Side-chain edits at the interface between a nanobody and an HxlR-type protein

The target is an HTH hxlR-type domain-containing protein from Actinomycetota: MNEVQRVCSRFHAAIELIGARWTGAILRAVFTGRHRYAQIKAAVPGVSDTMLAQRLRTLEDEGVLERRVLPSTPVQVEYHLTAKGRDLDEAMEAVRAWADKWIPMEGPPDEPAAGHGG

The starting binder is a nanobody of 124 residues: DVQLVESGGGLVQPGGSLRLSCAASGRTESIIVMGWFRQAPGKEREFIGAIDWRSGKPYYAVSEKGRFTISRDNSKNTLYLQMNSLRPEDTAVYYCAAVVFEGPDSGGGPRDYWGQGTLVTVSS

This is the structural model for those sequences.
């Protein structure tokens, strides 16, 4: 009898989340120390404000990022990895390593994430 | 655009209480944070606290000692500041502020909006 195999629904949901357009790059920017909206946008060339805002909202809703409010004038907002988000670091690093091996590149690679400590 | 209108200021005796309100109108669906600041005569504007508009999580200034409580009514797009045990040094103009994502048609990323302020005077 042929066995019916299915992709695990939890794995599928994870891939749909982190594999959405721009999401991996946004996460990489935050992993490497970009916490303010403008810093994240500058680190992800080509992302529109509409898309960046939408992706940040989705990552917050999924508990991967959290907003933090800084006591300043004017109020400053930062995006930081949650414990759930930090657990993605190893997976995202594996994707980066795979991309370095298999995806052609004309410029220097992204700087390795410093401060993996959590 | 977002417009912010503060209300509830006035004259109060030391030890008294006031509740300030800040009603938001306009493109309120894009508000991500609202907060309270104050400015006493001759001083810089001071952060009191803020609330993440989606989660409802409050944040208070490190110097805040628990006399003030920030809350919201999401259905009315209104931010509140409950001030208890007021002291003369709390005399200031109190400002509401919002951080709003405007979207690409309105200039993109987050922008700050401020109300006109409401005066609180605490004197015996």
């Amino acid at each position: 009898m042929n066995e019916v195999q299915r992709v695990c629904s939890r794995f599928h949901a994870a891939i749909e989340l982190i594999g959405a357009r721009w999401t991996g790059a946004i996460l990489r920017a935050v992993f490497t120390g970009r916490h303010r909206y403008a810093q994240i946008k500058a680190a992800v060339p080509g992302v529109s404000d509409t898309m960046l805002a939408q992706r940040l909202r989705t990552l917050e809703d999924e508990g991967v990022l959290e907003r933090r409010v800084l006591p300043s004038t004017p109020v400053q907002v930062e995006y930081h990895l949650t414990a759930k988000g930090r657990d993605l670091d190893e997976a995202m690093e594996a994707v980066r390593a795979w991309a370095d091996k298999w995806i052609p590149m004309e410029g220097p690679p992204d700087e390795p994430a410093a401060g993996h400590g959590g | 655009d977002v417009q912010l209108v503060e209300s509830g200021g006035g004259l109060v005796q030391p030890g008294g209480s006031l509740r300030l309100s800040c009603a938001a109108s306009g493109r309120t669906e894009s508000i991500i944070v609202m907060g309270w600041f104050r400015q006493a005569p001759g001083k810089e504007r001071e952060f009191i606290g803020a609330i993440d508009w989606r989660s409802g999580k409050p944040y208070y200034a490190v110097s805040e000692k628990g006399r003030f409580t920030i809350s919201r009514d999401n259905s009315k797009n209104t931010l509140y500041l409950q001030m208890n045990s007021l002291r003369p040094e709390d005399t200031a103009v109190y400002y509401c502020a919002a951080v709003v994502f405007e979207g690409p048609d309105s200039g993109g990323g987050p922008r700050d909006y401020w109300g006109q302020g409401t005066l609180v005077t605490v004197s015996s």

The site spans target helices bearing Tyr37, Thr50, Ala53, Arg57, Glu60 and Asp61, strands bearing Arg67, Val69 and Val77, and the loop from Pro71 to Val75. The nanobody meets the helices and strands mainly with its CDR loops and covers the target loop largely with its framework. Numbering is sequential along each chain and follows no antibody scheme. All structures and effects on binding described here come from computation rather than experiment.

The first variant has tryptophan in place of Asp52 in CDR2 and phenylalanine in place of Pro110 in CDR3. Asp52 forms a salt bridge with target Arg67 while lying near target Glu60, and Pro110 rests against target Tyr37. What these edits produce is much weaker predicted binding. No reliable pose emerges, but the lost charge pair and the added bulk are both plausible causes.

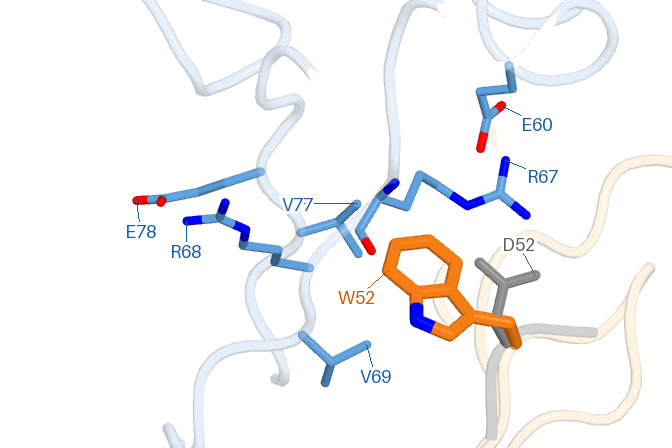
Tryptophan in place of Asp52, laid onto the earlier pose near target Glu60, Arg67 and Val69, with the old side chain gray, the new one orange and target residues blue. The close-ups each come from a single predicted structure, whose polar contacts are dashed; the text counts only contacts that most of the models share.

The next variant puts glutamate in place of Arg54 in CDR2 and leucine in place of Pro104 in CDR3. Arg54 pairs with target Asp61 and lies against the like-charged target Arg57, while Pro104 contacts target Thr50. The predicted strength of binding shrinks. The complex is not confidently placed, though glutamate would be expected to repel Asp61.

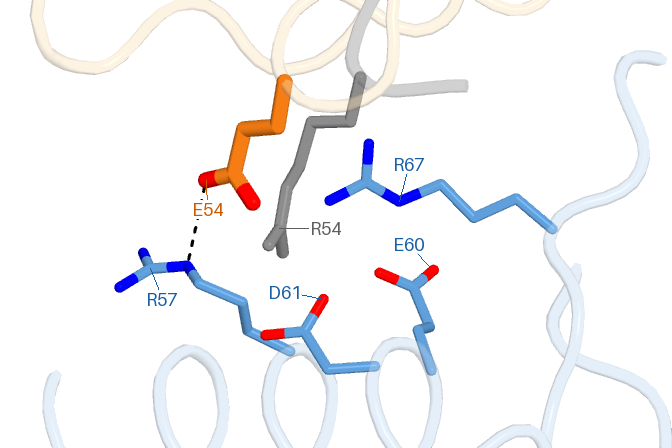
Glutamate in place of Arg54, with target Arg57, Glu60 and Asp61.

Isoleucine in place of Asp52, the partner of target Arg67, comes with glutamate in place of Asp112, a CDR3 residue that touches target Pro74. This variant is predicted to lose much of its affinity. Its pose is uncertain, but both variants lacking Asp52 fare badly, which suggests that the salt bridge matters.

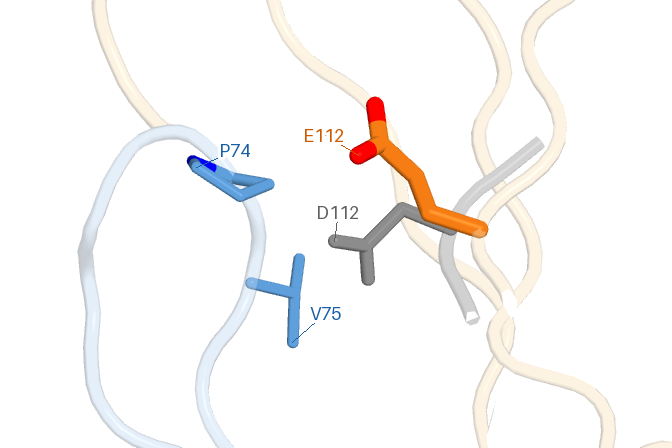
Glutamate in place of Asp112, laid onto the earlier pose beside target Pro74 and Val75.

Another variant has phenylalanine in place of Ile32 in CDR1, which lies against target Arg67 and Val77, and leucine in place of Pro110, the neighbor of target Tyr37. The computed effect on binding is a large reduction. Without a dependable pose, crowding by the larger side chains is only a conjecture.

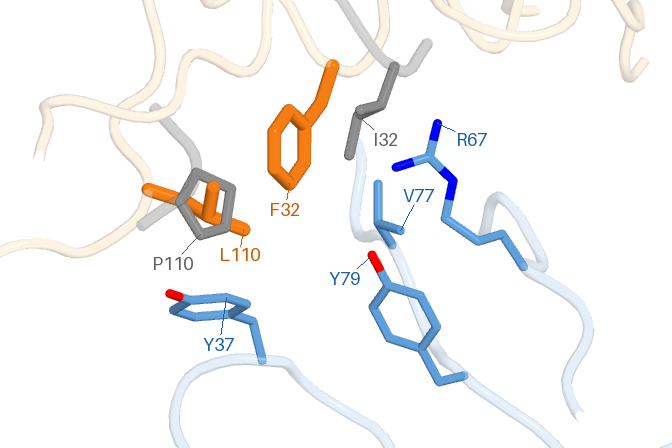
Phenylalanine in place of Ile32 and leucine in place of Pro110, with target Tyr37, Arg67 and Val77.

Within CDR3, phenylalanine in place of Gly109 accompanies isoleucine in place of Asp112. The glycine grazes target Tyr37 and Asp49, and the aspartate meets target Pro74. Binding is predicted to weaken relative to the best design so far, still the starting nanobody. No trustworthy geometry is available to explain why.

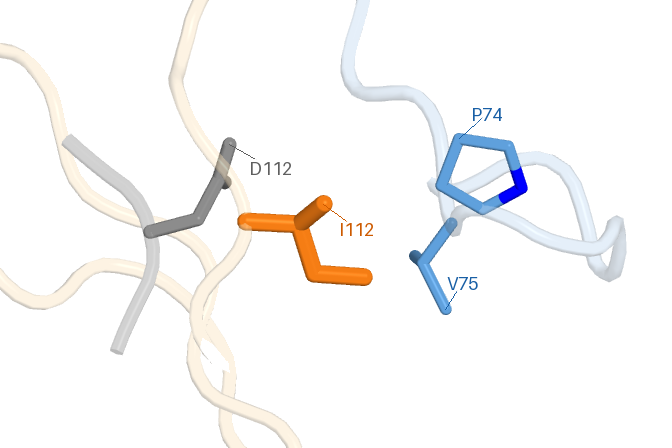
Isoleucine in place of Asp112, with target Pro74 and Val75.

Phenylalanine in place of Tyr59 in CDR2 is next tried with tryptophan in place of Val99 in CDR3. Tyr59 hydrogen-bonds to the backbone of target Arg67 and covers target Val69, while Val99 sits against target Val75 and Val77. What this pair produces is weaker modelled binding. The pose is unresolved, but phenylalanine lacks the hydroxyl for that hydrogen bond, and tryptophan may be too large for the valine's space.

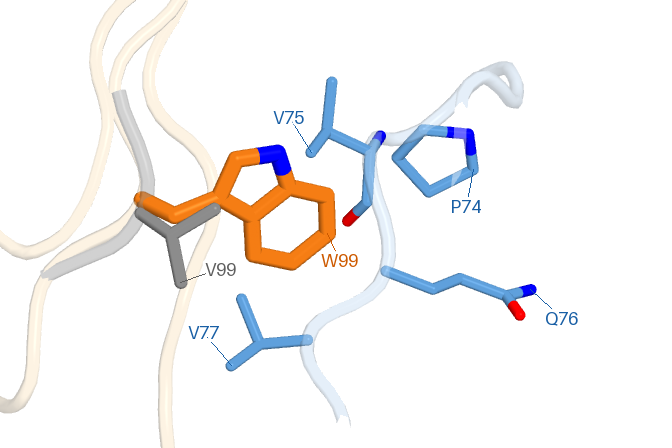
Tryptophan in place of Val99, with target Pro74, Val75 and Val77.

The following variant has serine in place of Pro104, which rests on target Thr50, and asparagine in place of Asp112, which rests on target Pro74. The predicted strength of binding grows greatly, and both edits are carried forward in the best design so far. Ser104 only brushes target Asp49 and Thr50, and Asn112 keeps the Pro74 contact. Binder Val33 and Val99 no longer pack against target Val77, nor binder Arg45 against target Thr73. These contacts do not explain the gain. A freer CDR3 backbone or the removal of a charge beside a nonpolar loop might contribute, but the edits cannot be separated.

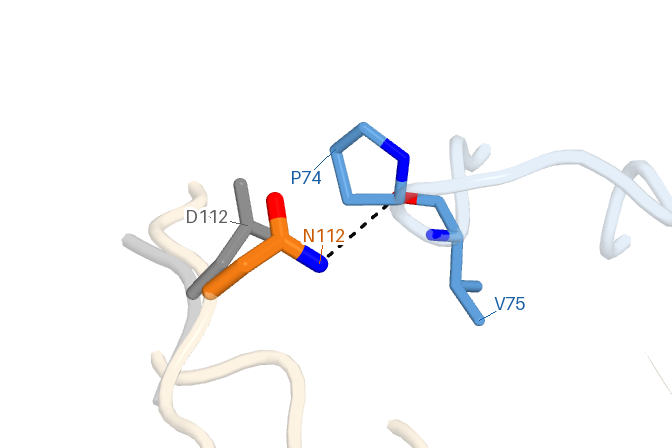
Asparagine in place of Asp112, with target Pro74 and Val75.

On this background, alanine in place of Ser106 in CDR3 is paired with methionine in place of Asn112. The serine lightly touches target Lys41 and Asp49, and the asparagine contacts target Pro74. The variant is expected to lose a great deal of affinity. Ala106 makes no stable contact, Met112 reaches target Pro74 and Val75, and binder Trp114 loses Pro74. The longer side chain may displace this framework contact.

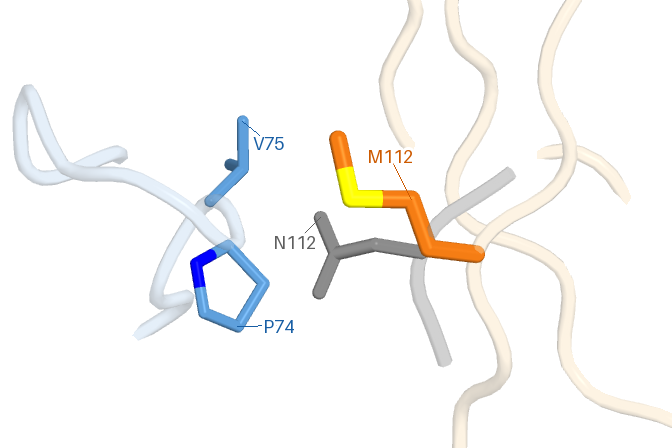
Methionine in place of Asn112, with target Pro74 and Val75.

Also in CDR3, asparagine in place of Asp105, which skims target Asp49, comes with glycine in place of Pro110, which lies on target Tyr37. The predicted effect on binding is a large reduction. No confident arrangement results. Every variant that replaces Pro110 fares much worse, so its rigid ring may be valuable, although it is never edited alone.

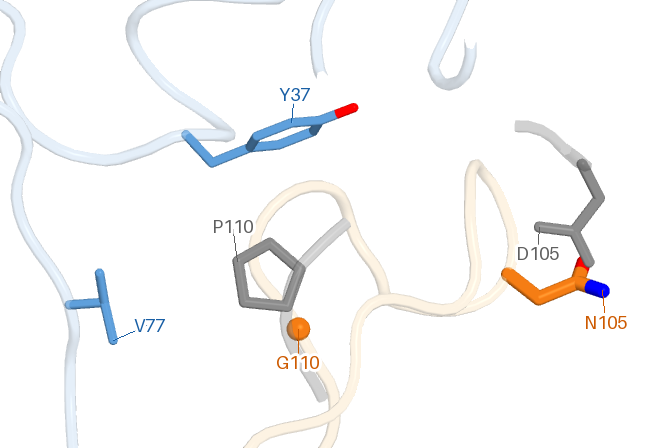
Glycine in place of Pro110 and asparagine in place of Asp105, with target Tyr37 and Val77.

Leucine in place of Arg54, the partner of target Asp61 and neighbor of target Arg57, is combined with histidine in place of Asn112, beside target Pro74. Modelled binding is weakened relative to the best design so far. Leu54 lies against target Arg57 and Glu60, and His112 retains Pro74. The new packing probably does not repay the lost salt bridge.

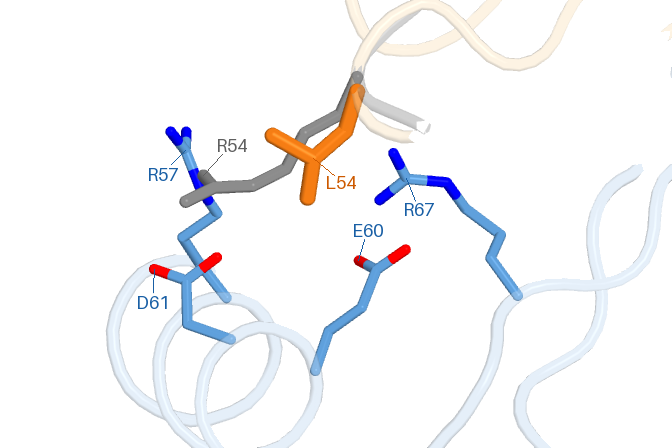
Leucine in place of Arg54, with target Arg57, Glu60 and Asp61.

The next variant has aspartate in place of Ile32 and isoleucine in place of Gly108 in CDR3. In the best design so far, Ile32 packs against target Arg67 and Val77 and bonds to Arg67 through its backbone, while the backbone of Gly108 hydrogen-bonds to target Asp49. What these edits produce is far weaker predicted binding. Asp32 trades the isoleucine's contacts for a salt bridge with Arg67, and Ile108 keeps the backbone bond. A charge pair may be a poor substitute for packing here, or the loop may need glycine's flexibility.

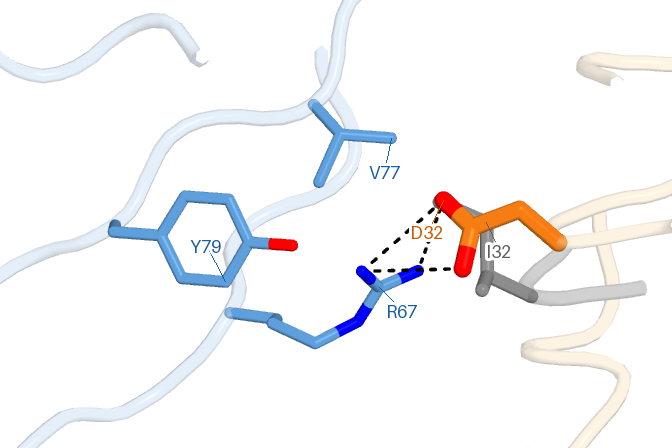
Aspartate in place of Ile32, with target Arg67, Val77 and Tyr79.

Leucine in place of Ile32, which contacts target Arg67 and Val77, is then joined by lysine in place of Arg54, which contacts target Arg57 and Asp61. The predicted strength of binding persists at about the same level, and this variant is not carried forward. Leu32 packs only against Arg67, and Lys54 keeps the Asp61 salt bridge without pressing on Arg57. Both edits may be neutral, or a loss and a gain may cancel.

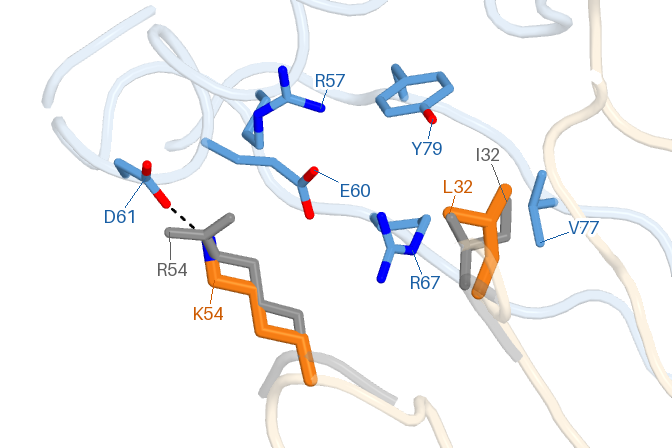
Lysine in place of Arg54 and leucine in place of Ile32, with target Arg57, Asp61, Arg67 and Val77.

Glutamine in place of Ile32, beside target Arg67 and Val77, comes with arginine in place of Gly108, whose backbone bonds to target Asp49. This variant is predicted to lose affinity sharply. Both backbone bonds survive, Gln32 adds a side-chain hydrogen bond to Arg67, and binder Arg54 now also touches Arg67. Position 32 loses Val77, but so does the tolerated leucine, so polarity at 32 or a side chain at 108 is the likelier cause.

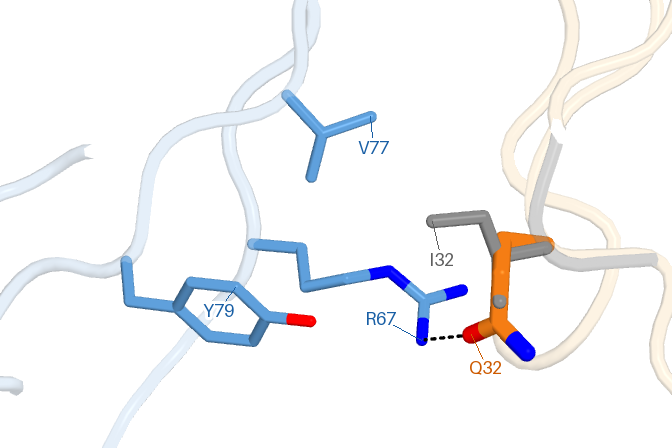
Glutamine in place of Ile32, with target Arg67, Val77 and Tyr79.

Another CDR3 variant has tyrosine in place of both Phe101, which sits against target Tyr37 and Ala53, and Gly109, which grazes target Tyr37 and Asp49. The computed effect on binding is a large reduction. Tyr101 keeps its packing and hydrogen-bonds to target Tyr79, while Tyr109 meets target Tyr37 and Ala38. The added contacts do not account for the loss, which might reflect loop strain or the cost of burying a hydroxyl.

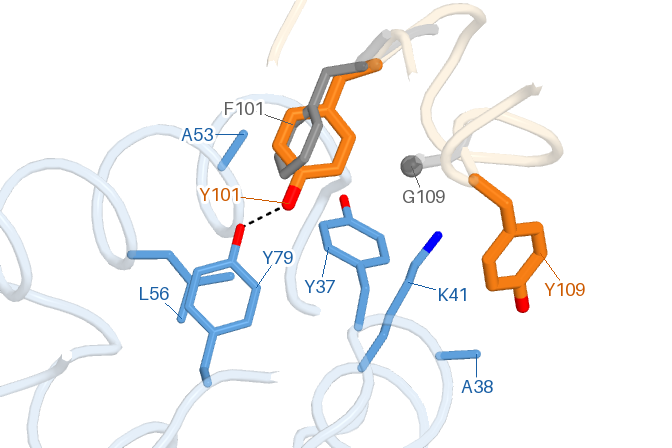
Tyrosine in place of Phe101 and Gly109, with target Tyr37, Ala38, Ala53 and Tyr79.

Histidine in place of Arg54, the partner of target Asp61, is paired with methionine in place of Asn112, the neighbor of target Pro74. Predicted binding is greatly weakened relative to the best design so far. His54 touches target Arg57 and hydrogen-bonds to target Arg67 but makes no salt bridge, and Met112 shifts to target Val75. Binder Ile32, Phe37 and Trp114 lose target Val77, Ser72 and Pro74, respectively. Trp114 thus loses Pro74 in both methionine variants, suggesting a disturbance that adds to the missing charge pair.

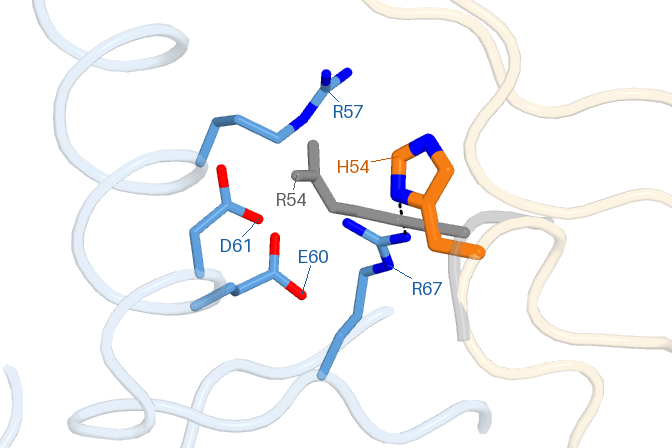
Histidine in place of Arg54, with target Arg57, Asp61 and Arg67.

Lysine in place of Arg54, which contacts target Arg57 and Asp61, is combined with leucine in place of Phe101, which contacts target Tyr37 and Ala53. What these edits produce is tighter predicted binding, and both are kept. Lys54 holds Asp61 without crowding Arg57, and Leu101 retains both packing partners. Binder Asp105 gains hydrogen bonds to the backbones of target Asp49 and Thr50 and to the Thr50 side chain. Reduced repulsion and a better-seated CDR3 are plausible reasons, though neither edit is tested alone.

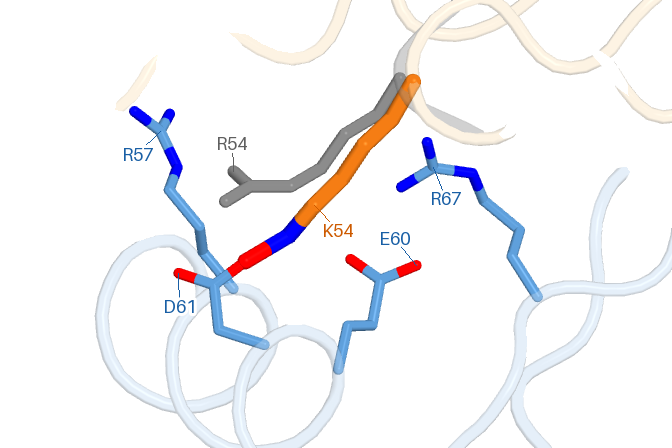
Lysine in place of Arg54, with target Arg57, Glu60 and Asp61.

The best design overall carries Lys54, Leu101, Ser104 and Asn112, has a confidently modelled interface, and is predicted to bind far better than the start: DVQLVESGGGLVQPGGSLRLSCAASGRTESIIVMGWFRQAPGKEREFIGAIDWKSGKPYYAVSEKGRFTISRDNSKNTLYLQMNSLRPEDTAVYYCAAVVLEGSDSGGGPRNYWGQGTLVTVSS

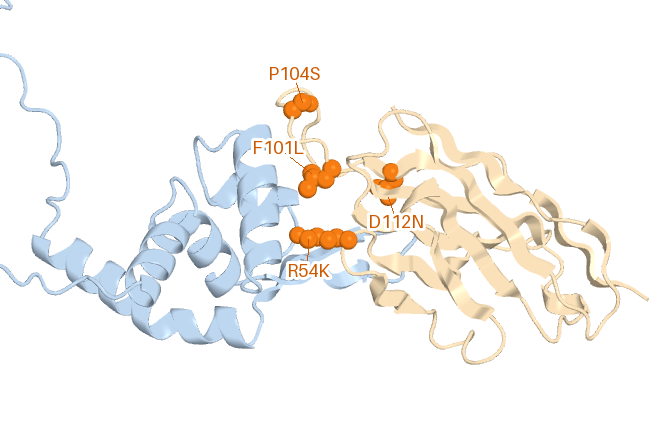
The final complex, with the target pale blue, the binder pale orange and the side chains that differ from the start as orange spheres.

For this target, the predictions favor an aromatic framework surface, formed by binder Phe37, Phe47 and Trp114, over the target loop from Pro71 to Val75. Along the target strands they favor an aliphatic residue at binder position 32, with Val33 and Tyr59 on target Val69 and Val99 nearby on target Val75. Two charge pairs appear worth keeping: binder Asp52 with target Arg67, and a positive residue at binder position 54 with target Asp61. In CDR3, the favored combination is leucine at 101 and proline at 110 against target Tyr37, serine at 104, Asp105 bonding to target Asp49 and Thr50, and a compact, neutral asparagine at 112. The predictions disfavor variants with polar or aromatic residues at 32, large side chains in place of Gly108 or Gly109, methionine at 112, or either salt bridge removed. Because the edits come in pairs, each of these preferences remains an inference.